Student: What surface does this antibody Fv cover on its target, a HIT-like protein from the Terrabacteria group?

Target: MCVFCKIVNSEIPCFKIYETDNTLAFLDISQVTKGHTLVIPKKHYRDLLSLDPDIAKEISEAVLEVTHILKTKLGVDNFNLLNNSGPLAGQEVPHFHMHILPRYENDGISFSKPHQPADMAVIKKIHENITK

Starting VH and VL: VH: QVQLQQSGAELARPGASVKLSCKASGYTPKFEIVQWLKQRPGQGLEWIGAIIPIMDFIKFTQKFKDKATLTADKSSTTAYMQLSSLASEDSAVYYCAREDVDEPDSLYWGQGTTLTVSS VL: QAVVTQESALTTSPGETVTLTCRSSTGIGDRNNSVNWVQEKPDHLFTGLIGGNSDRYPGVPARFSGSLIGDKAALIITGAQTEDEAIYFCALVQDNIRVFGGGTKLTVL

Backbone model:
Amino acid sequence: MCVFCKIVNSEIPCFKIYETDNTLAFLDISQVTKGHTLVIPKKHYRDLLSLDPDIAKEISEAVLEVTHILKTKLGVDNFNLLNNSGPLAGQEVPHFHMHILPRYENDGISFSKPHQPADMAVIKKIHENITK
Amino acid sequence: QVQLQQSGAELARPGASVKLSCKASGYTPKFEIVQWLKQRPGQGLEWIGAIIPIMDFIKFTQKFKDKATLTADKSSTTAYMQLSSLASEDSAVYYCAREDVDEPDSLYWGQGTTLTVSS
Amino acid sequence: QAVVTQESALTTSPGETVTLTCRSSTGIGDRNNSVNWVQEKPDHLFTGLIGGNSDRYPGVPARFSGSLIGDKAALIITGAQTEDEAIYFCALVQDNIRVFGGGTKLTVL
Repeated sequence: MCVFCKIVNSEIPCFKIYETDNTLAFLDISQVTKGHTLVIPKKHYRDLLSLDPDIAKEISEAVLEVTHILKTKLGVDNFNLLNNSGPLAGQEVPHFHMHILPRYENDGISFSKPHQPADMAVIKKIHENITK
Repeated sequence: QVQLQQSGAELARPGASVKLSCKASGYTPKFEIVQWLKQRPGQGLEWIGAIIPIMDFIKFTQKFKDKATLTADKSSTTAYMQLSSLASEDSAVYYCAREDVDEPDSLYWGQGTTLTVSS
Repeated sequence: QAVVTQESALTTSPGETVTLTCRSSTGIGDRNNSVNWVQEKPDHLFTGLIGGNSDRYPGVPARFSGSLIGDKAALIITGAQTEDEAIYFCALVQDNIRVFGGGTKLTVL
């Protein structure tokens, strides 16, 4: 049983801020920025690819509600949403979780380096492969 | 190999305090809960409370809120429970149970500490 | 506070399947609670068996399984062995507090 399942089952505590019948939102202990929140399904789904459409919709709704709570209570209106799905993406807990990372001026966070776009021939081949 | 060693038997008078310890060796938990339990002769188990050091979280059953204090040494693997205002009903064997709730999930029990409160 | 109830004693034979049950006055099977199972052998030897209703701790024999059956939690021992003679406690976990039942003494003859 993963650590998030233990939180859902009340075996360990969390800093809960939002809950529905099938979703739970609580503060990430690391607090990468002030208000850093995790949104999870109560049922165990390993990753993004294992979600069903109904729980995916409920998670999206919970994320929206949590961002409004954070705006109202912390005064923040800029957010990154991040889901690490799979080991190459840095997933550490094998239970689907959406990070809500509030953003502030000079918060020291950077997600990307500048990169060159691929040329149009490469893009066209990728598109053909995906849509064929 | 994981080994939990609880402190030795205690003899105390009514009204005194005692501090019990639970030391782990061979154990490097990432997310640990330390639980404390009481067992009187011929009785079942009573859960006293727990401490989660990484969260600075402490929880007690209502009966023990004013009886027990839980601490842990963050630099060592030793957890403590202090019992105050001792009375005859505090005579019991006290256990610690320690669990790393992350993967790999693991649960270990100490050998128990006997406390005798005599007038 | 919850009142957690178990059978006081059960008797089985080697090779038989035996089911121990656990009930609570506040209910079991809610998504916000769970049941743990603990074994006590002679000389106060405690071993955690099951967490989160059904998850075996490492090293627990596969003959031990946990489940929710109706409004109860169950510990099922499939093919009981003489060394399974012990006292079995369930604990209801709710609101980060654990409430133990009185324990079931299992005799294996």

Tutor: Mostly the N-terminal helix and the following loop. VH covers the hydrophobic Val3, Ile12 and Pro13 and forms salt bridges to Lys6, while VL hydrogen-bonds to Ser10 and Glu11. Numbering is sequential along each chain, and binder residues carry VH or VL. All structures and binding outcomes here are computed, not measured.

Student: Can I order VH I52R+F57Y+D105S without losing binding?

Tutor: No, predicted binding drops. VH Arg52 keeps Pro13 but loses the isoleucine's contact with Ile12, and VH Tyr57 still rests on Pro13. VH Ser105 reduces a salt bridge with Lys6 to a hydrogen bond. Either loss could explain the result.

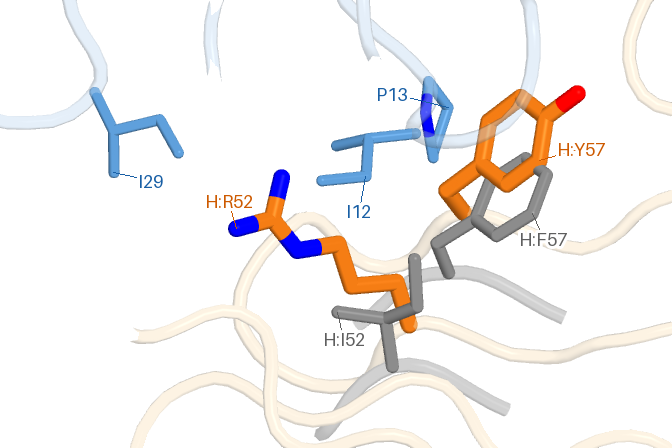
VH I52R and F57Y near Ile12, Pro13 and Ile29, with old side chains gray, new ones orange and target residues blue. Each close-up shows one of several predicted models, with close polar atoms joined by dashes; only those that persist from model to model count as bonds in the text.

Student: Is VH F57Y with VL G52N+D55W a worse binder than the parent?

Tutor: Yes, it is predicted to be worse. VH Tyr57 stays on Pro13 and VL Trp55 on Met1. VL Asn52 keeps the glycine's backbone hydrogen bond to Glu11 and also reaches Met1 and Asn9. These contacts don't explain the drop.

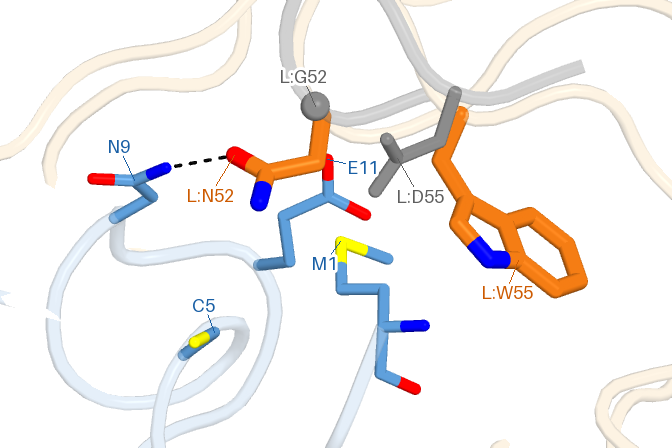
VL G52N and D55W near Met1, Cys5, Asn9 and Glu11.

Student: Would you keep or drop VH I52E with VL N32S+G52I?

Tutor: Drop it; modelled binding suffers. VH Glu52 leaves Ile12 and only grazes Pro13, and a charge probably suits that hydrophobic patch poorly. VL Ser32 loses the backbone hydrogen bond to Ser10. VL Ile52 lies against Met1 and the helix but gives up the bond to Glu11.

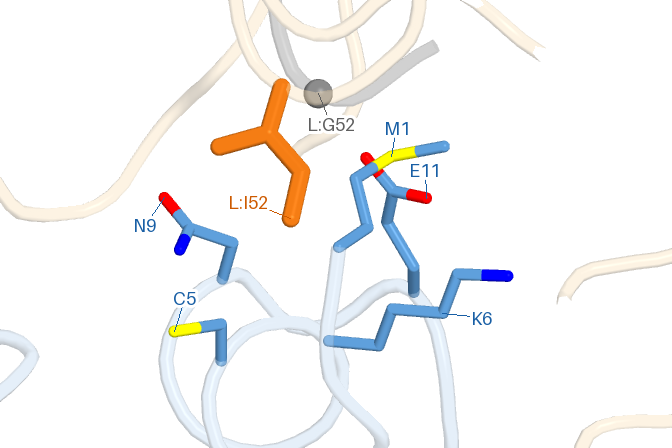
VL G52I near Met1, Cys5, Lys6, Asn9 and Glu11.

Student: Could I order VL D95G+N96R safely?

Tutor: No, binding is expected to fall. VL position 95 hardly meets the target either way. VL Asn96 hydrogen-bonds to the backbone of Ser10 and Ile12, whereas arginine retains only the packing on Pro13. The bonds from VL Asn32 and VL Gly52 also go, suggesting a looser hold on the loop.

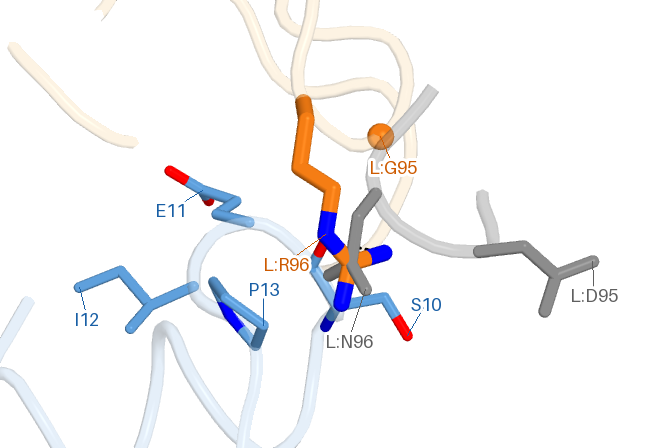
VL N96R and D95G near Ser10, Glu11, Ile12 and Pro13.

Student: Does VH F57W with VL G52D+D95H bind worse than the parent?

Tutor: Yes, in the prediction. VH Trp57 stays on Pro13, and VL His95 still just brushes Ser10. VL Asp52 keeps the backbone bond to Glu11 and adds a hydrogen bond to Asn9, but it brings a negative charge close to Glu11. That repulsion may contribute.

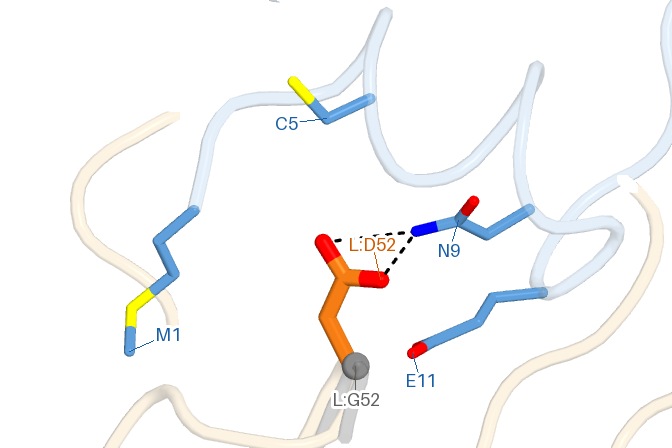
VL G52D near Met1, Cys5, Asn9 and Glu11.

Student: Keep or drop VL N32G+N96Y?

Tutor: Either way; predicted binding hardly shifts, and the parent stays. VL Gly32 preserves the backbone bond to Ser10. VL Tyr96 keeps its own backbone pairing with Ser10, trading asparagine's side-chain hydrogen bonds for packing on Ser10 and Ile12. VL Gly52 loses its bond to Glu11, so gains and losses may cancel.

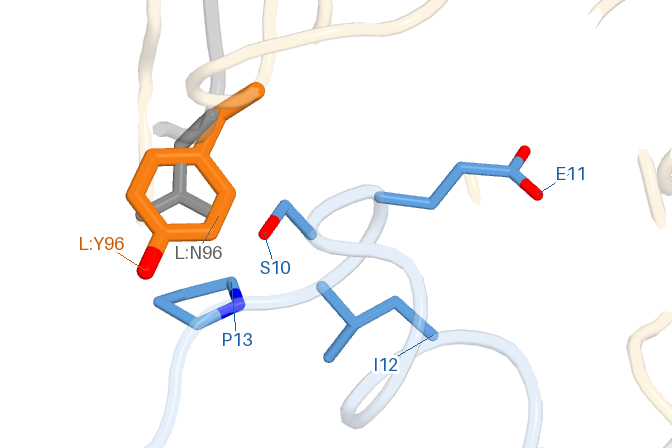
VL N96Y near Ser10, Glu11, Ile12 and Pro13.

Student: Can I order VH D102S with VL N96Y without sacrificing binding?

Tutor: Yes, predicted binding improves, and this becomes the parent. VL Tyr96 now lies along Ser10 through Pro13 with its backbone pairing intact. VH Ser102 gives up the aspartate's faint contact with Val3. The ring's broad packing may help, but tyrosine brings no net gain alongside VL N32G, so removing the aspartate could matter too.

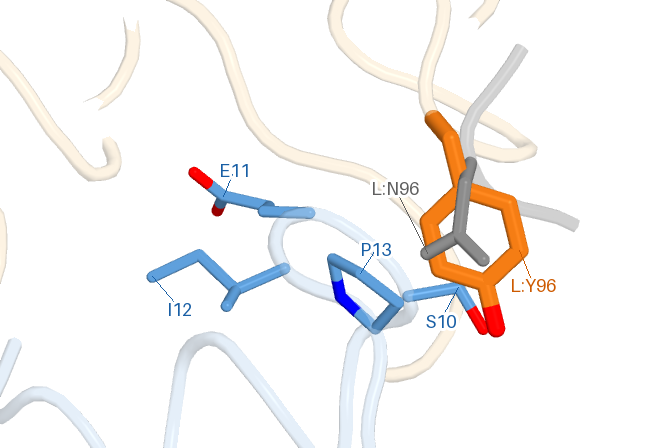
VL N96Y beside Ser10, Glu11, Ile12 and Pro13.

Student: Is VH D56E with VL G29K+V93I worse than this parent?

Tutor: No, it is predicted to bind better, and all three substitutions carry forward. VH position 56 and VL position 29 make no lasting target contact before or after. VL Ile93 sits against Glu11 as valine does. Its extra carbon may fit more snugly, though the contacts don't settle the cause.

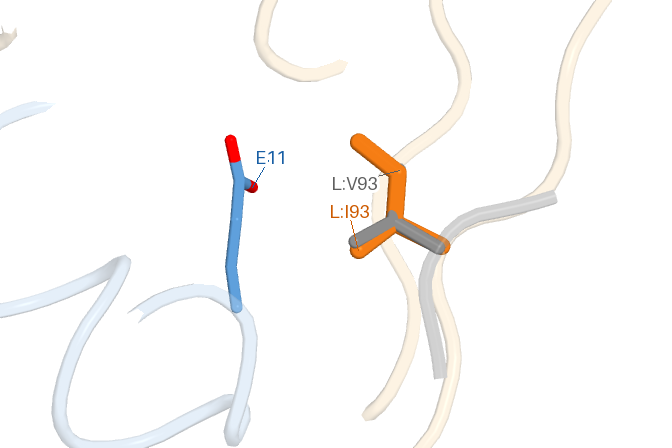
VL V93I beside Glu11.

Student: Would you keep VL S34L+I93R+Y96H?

Tutor: Drop it; predicted binding suffers badly. The complex can't be modelled reliably, so the new contacts are unknown. In the parent, VL Ser34 hydrogen-bonds to Glu11, and VL Ile93 and VL Tyr96 both pack against it. Changing all three may undo that arrangement, and leucine's side chain cannot supply the hydrogen bond.

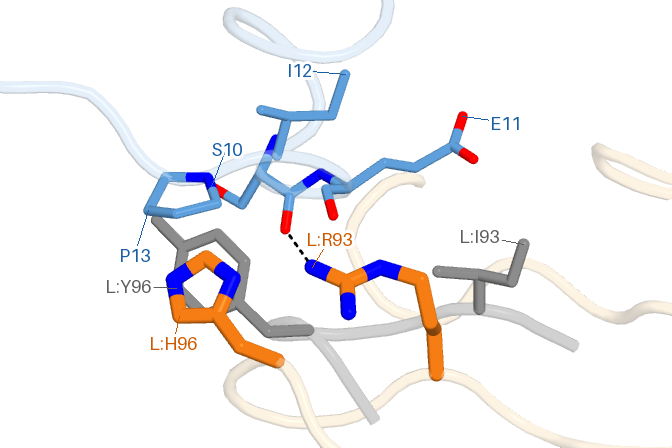
VL Y96H and I93R with Ser10, Glu11, Ile12 and Pro13.

Student: Is VH F31L+V101P with VL Y96E safe to order?

Tutor: No, modelled binding drops. VH Leu31 loses the phenylalanine's packing on Ile12 and Ile29 and only skims Val3. VH Pro101 keeps Ile12 and adds Lys6. VL Glu96 retains the backbone pairing but no longer packs against Ser10 or Glu11. Losing two aromatic surfaces plausibly accounts for it.

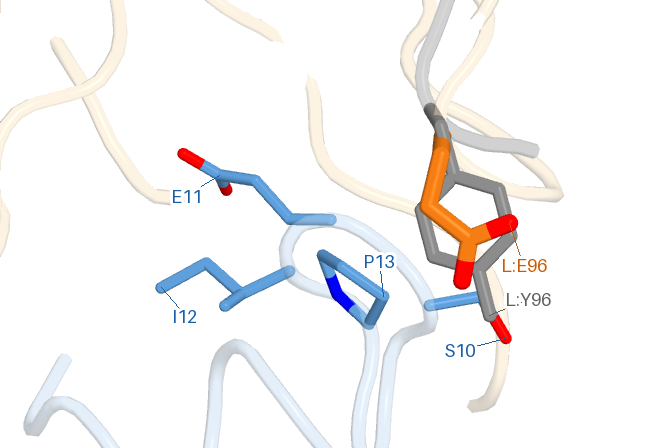
VL Y96E near Ser10, Glu11, Ile12 and Pro13.

Student: Is VL S34D+I93L+Y96D worse than the parent?

Tutor: Yes, far worse by prediction, and no trustworthy binding arrangement emerges. All three original side chains touch Glu11. Two aspartates in its vicinity might repel it, but that is an inference from the parent's structure.

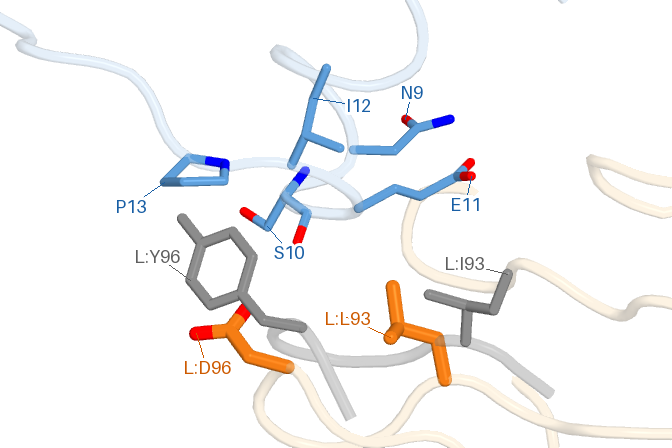
VL Y96D and I93L with Asn9, Ser10, Glu11, Ile12 and Pro13.

Student: Keep or drop VH F31N+D105E with VL D55T?

Tutor: Drop it; computed binding falls sharply. The small, polar VH Asn31 loses Ile12 and Ile29. VH Glu105 loses the salt bridge to Lys6 despite keeping its charge, so side-chain length may matter. VL Thr55 preserves the hydrogen bond to Met1's backbone, making the VH substitutions the likelier causes.

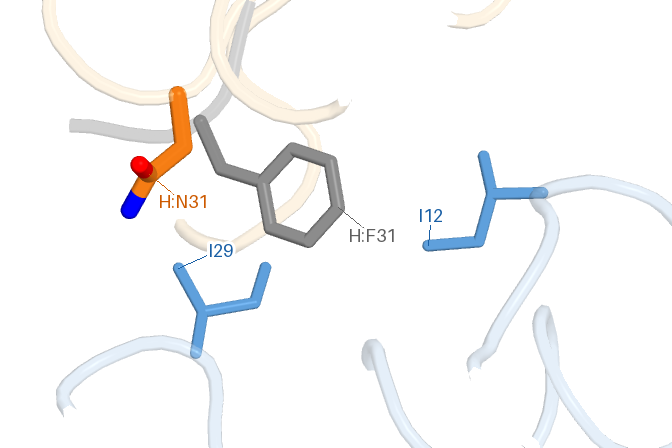
VH F31N with Ile12 and Ile29.

Student: Can I order VH F57I+E103D with VL N33S and keep binding?

Tutor: No, it is expected to weaken. VH Ile57 keeps Pro13 and adds Phe15, and VL Ser33 turns a faint contact with Asn9 into a backbone hydrogen bond. However, the shorter VH Asp103 loses the target's Pro94, and VL Arg31 sits near the similarly charged Lys42. Those changes may outweigh the gains.

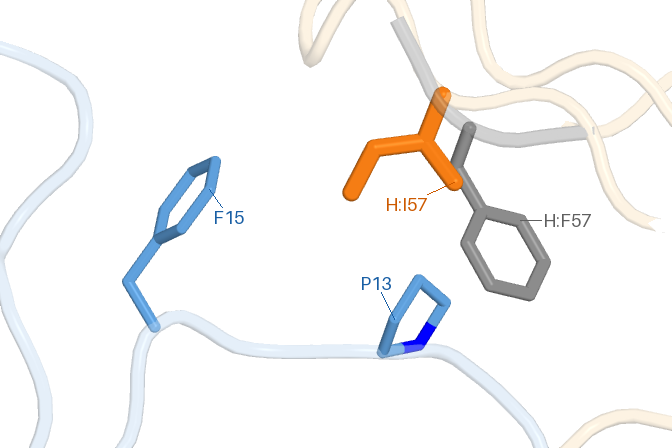
VH F57I near Pro13 and Phe15.

Student: Does VH L107I with VL N32G+S34R bind worse than the parent?

Tutor: No, predicted binding improves, so these carry forward. VL Arg34 turns serine's hydrogen bond with Glu11 into a salt bridge and packs on Asn9 instead of Met1. VL Gly32 gains a backbone bond to Asn9, which asparagine only brushes. VH position 107 stays out of steady contact. Charge pairing is a plausible explanation, though no variant isolates it.

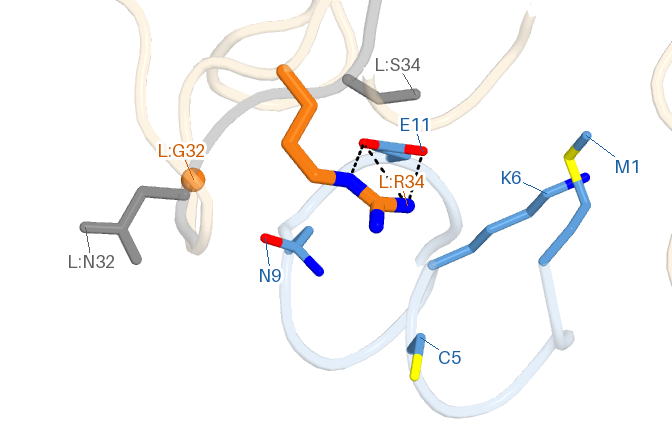
VL S34R and N32G near Met1, Cys5, Lys6, Asn9 and Glu11.

Student: Which design is best overall?

Tutor: That last one, with VH D56E+D102S+L107I and VL G29K+N32G+S34R+V93I+N96Y. It is predicted to bind far better than the start, and its interface is modelled with confidence.

Final VH and VL: VH: QVQLQQSGAELARPGASVKLSCKASGYTPKFEIVQWLKQRPGQGLEWIGAIIPIMEFIKFTQKFKDKATLTADKSSTTAYMQLSSLASEDSAVYYCAREDVSEPDSIYWGQGTTLTVSS VL: QAVVTQESALTTSPGETVTLTCRSSTGIKDRGNRVNWVQEKPDHLFTGLIGGNSDRYPGVPARFSGSLIGDKAALIITGAQTEDEAIYFCALIQDYIRVFGGGTKLTVL

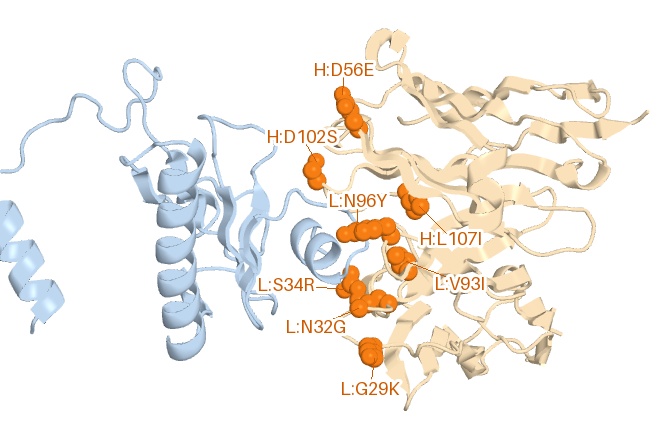
The final complex, with the target pale blue, the binder pale orange and side chains that differ from the start as orange spheres.

Student: So what does this target want from a binder?

Tutor: The predictions favor hydrophobic cover over Val3, Ile12, Pro13, Phe15 and Ile29, shared among VH Phe31, Ile52, Met55, Phe57 and Val101. They favor opposite charges at two sites: VH Glu99 and Asp105 for the target's Lys6, and VL Arg34 for its Glu11. Along Asn9 to Pro13, they favor backbone hydrogen bonds from VL Gly32 and Tyr96, with packing from that tyrosine's ring and VL Ile93.

The predictions argue against charges at VH 52 or VL 96, smaller side chains at VH 31, acids near Glu11, and replacing VH Asp105, VH Phe57 or VL Gly52. Since every variant combines substitutions, these position-by-position preferences remain inferences.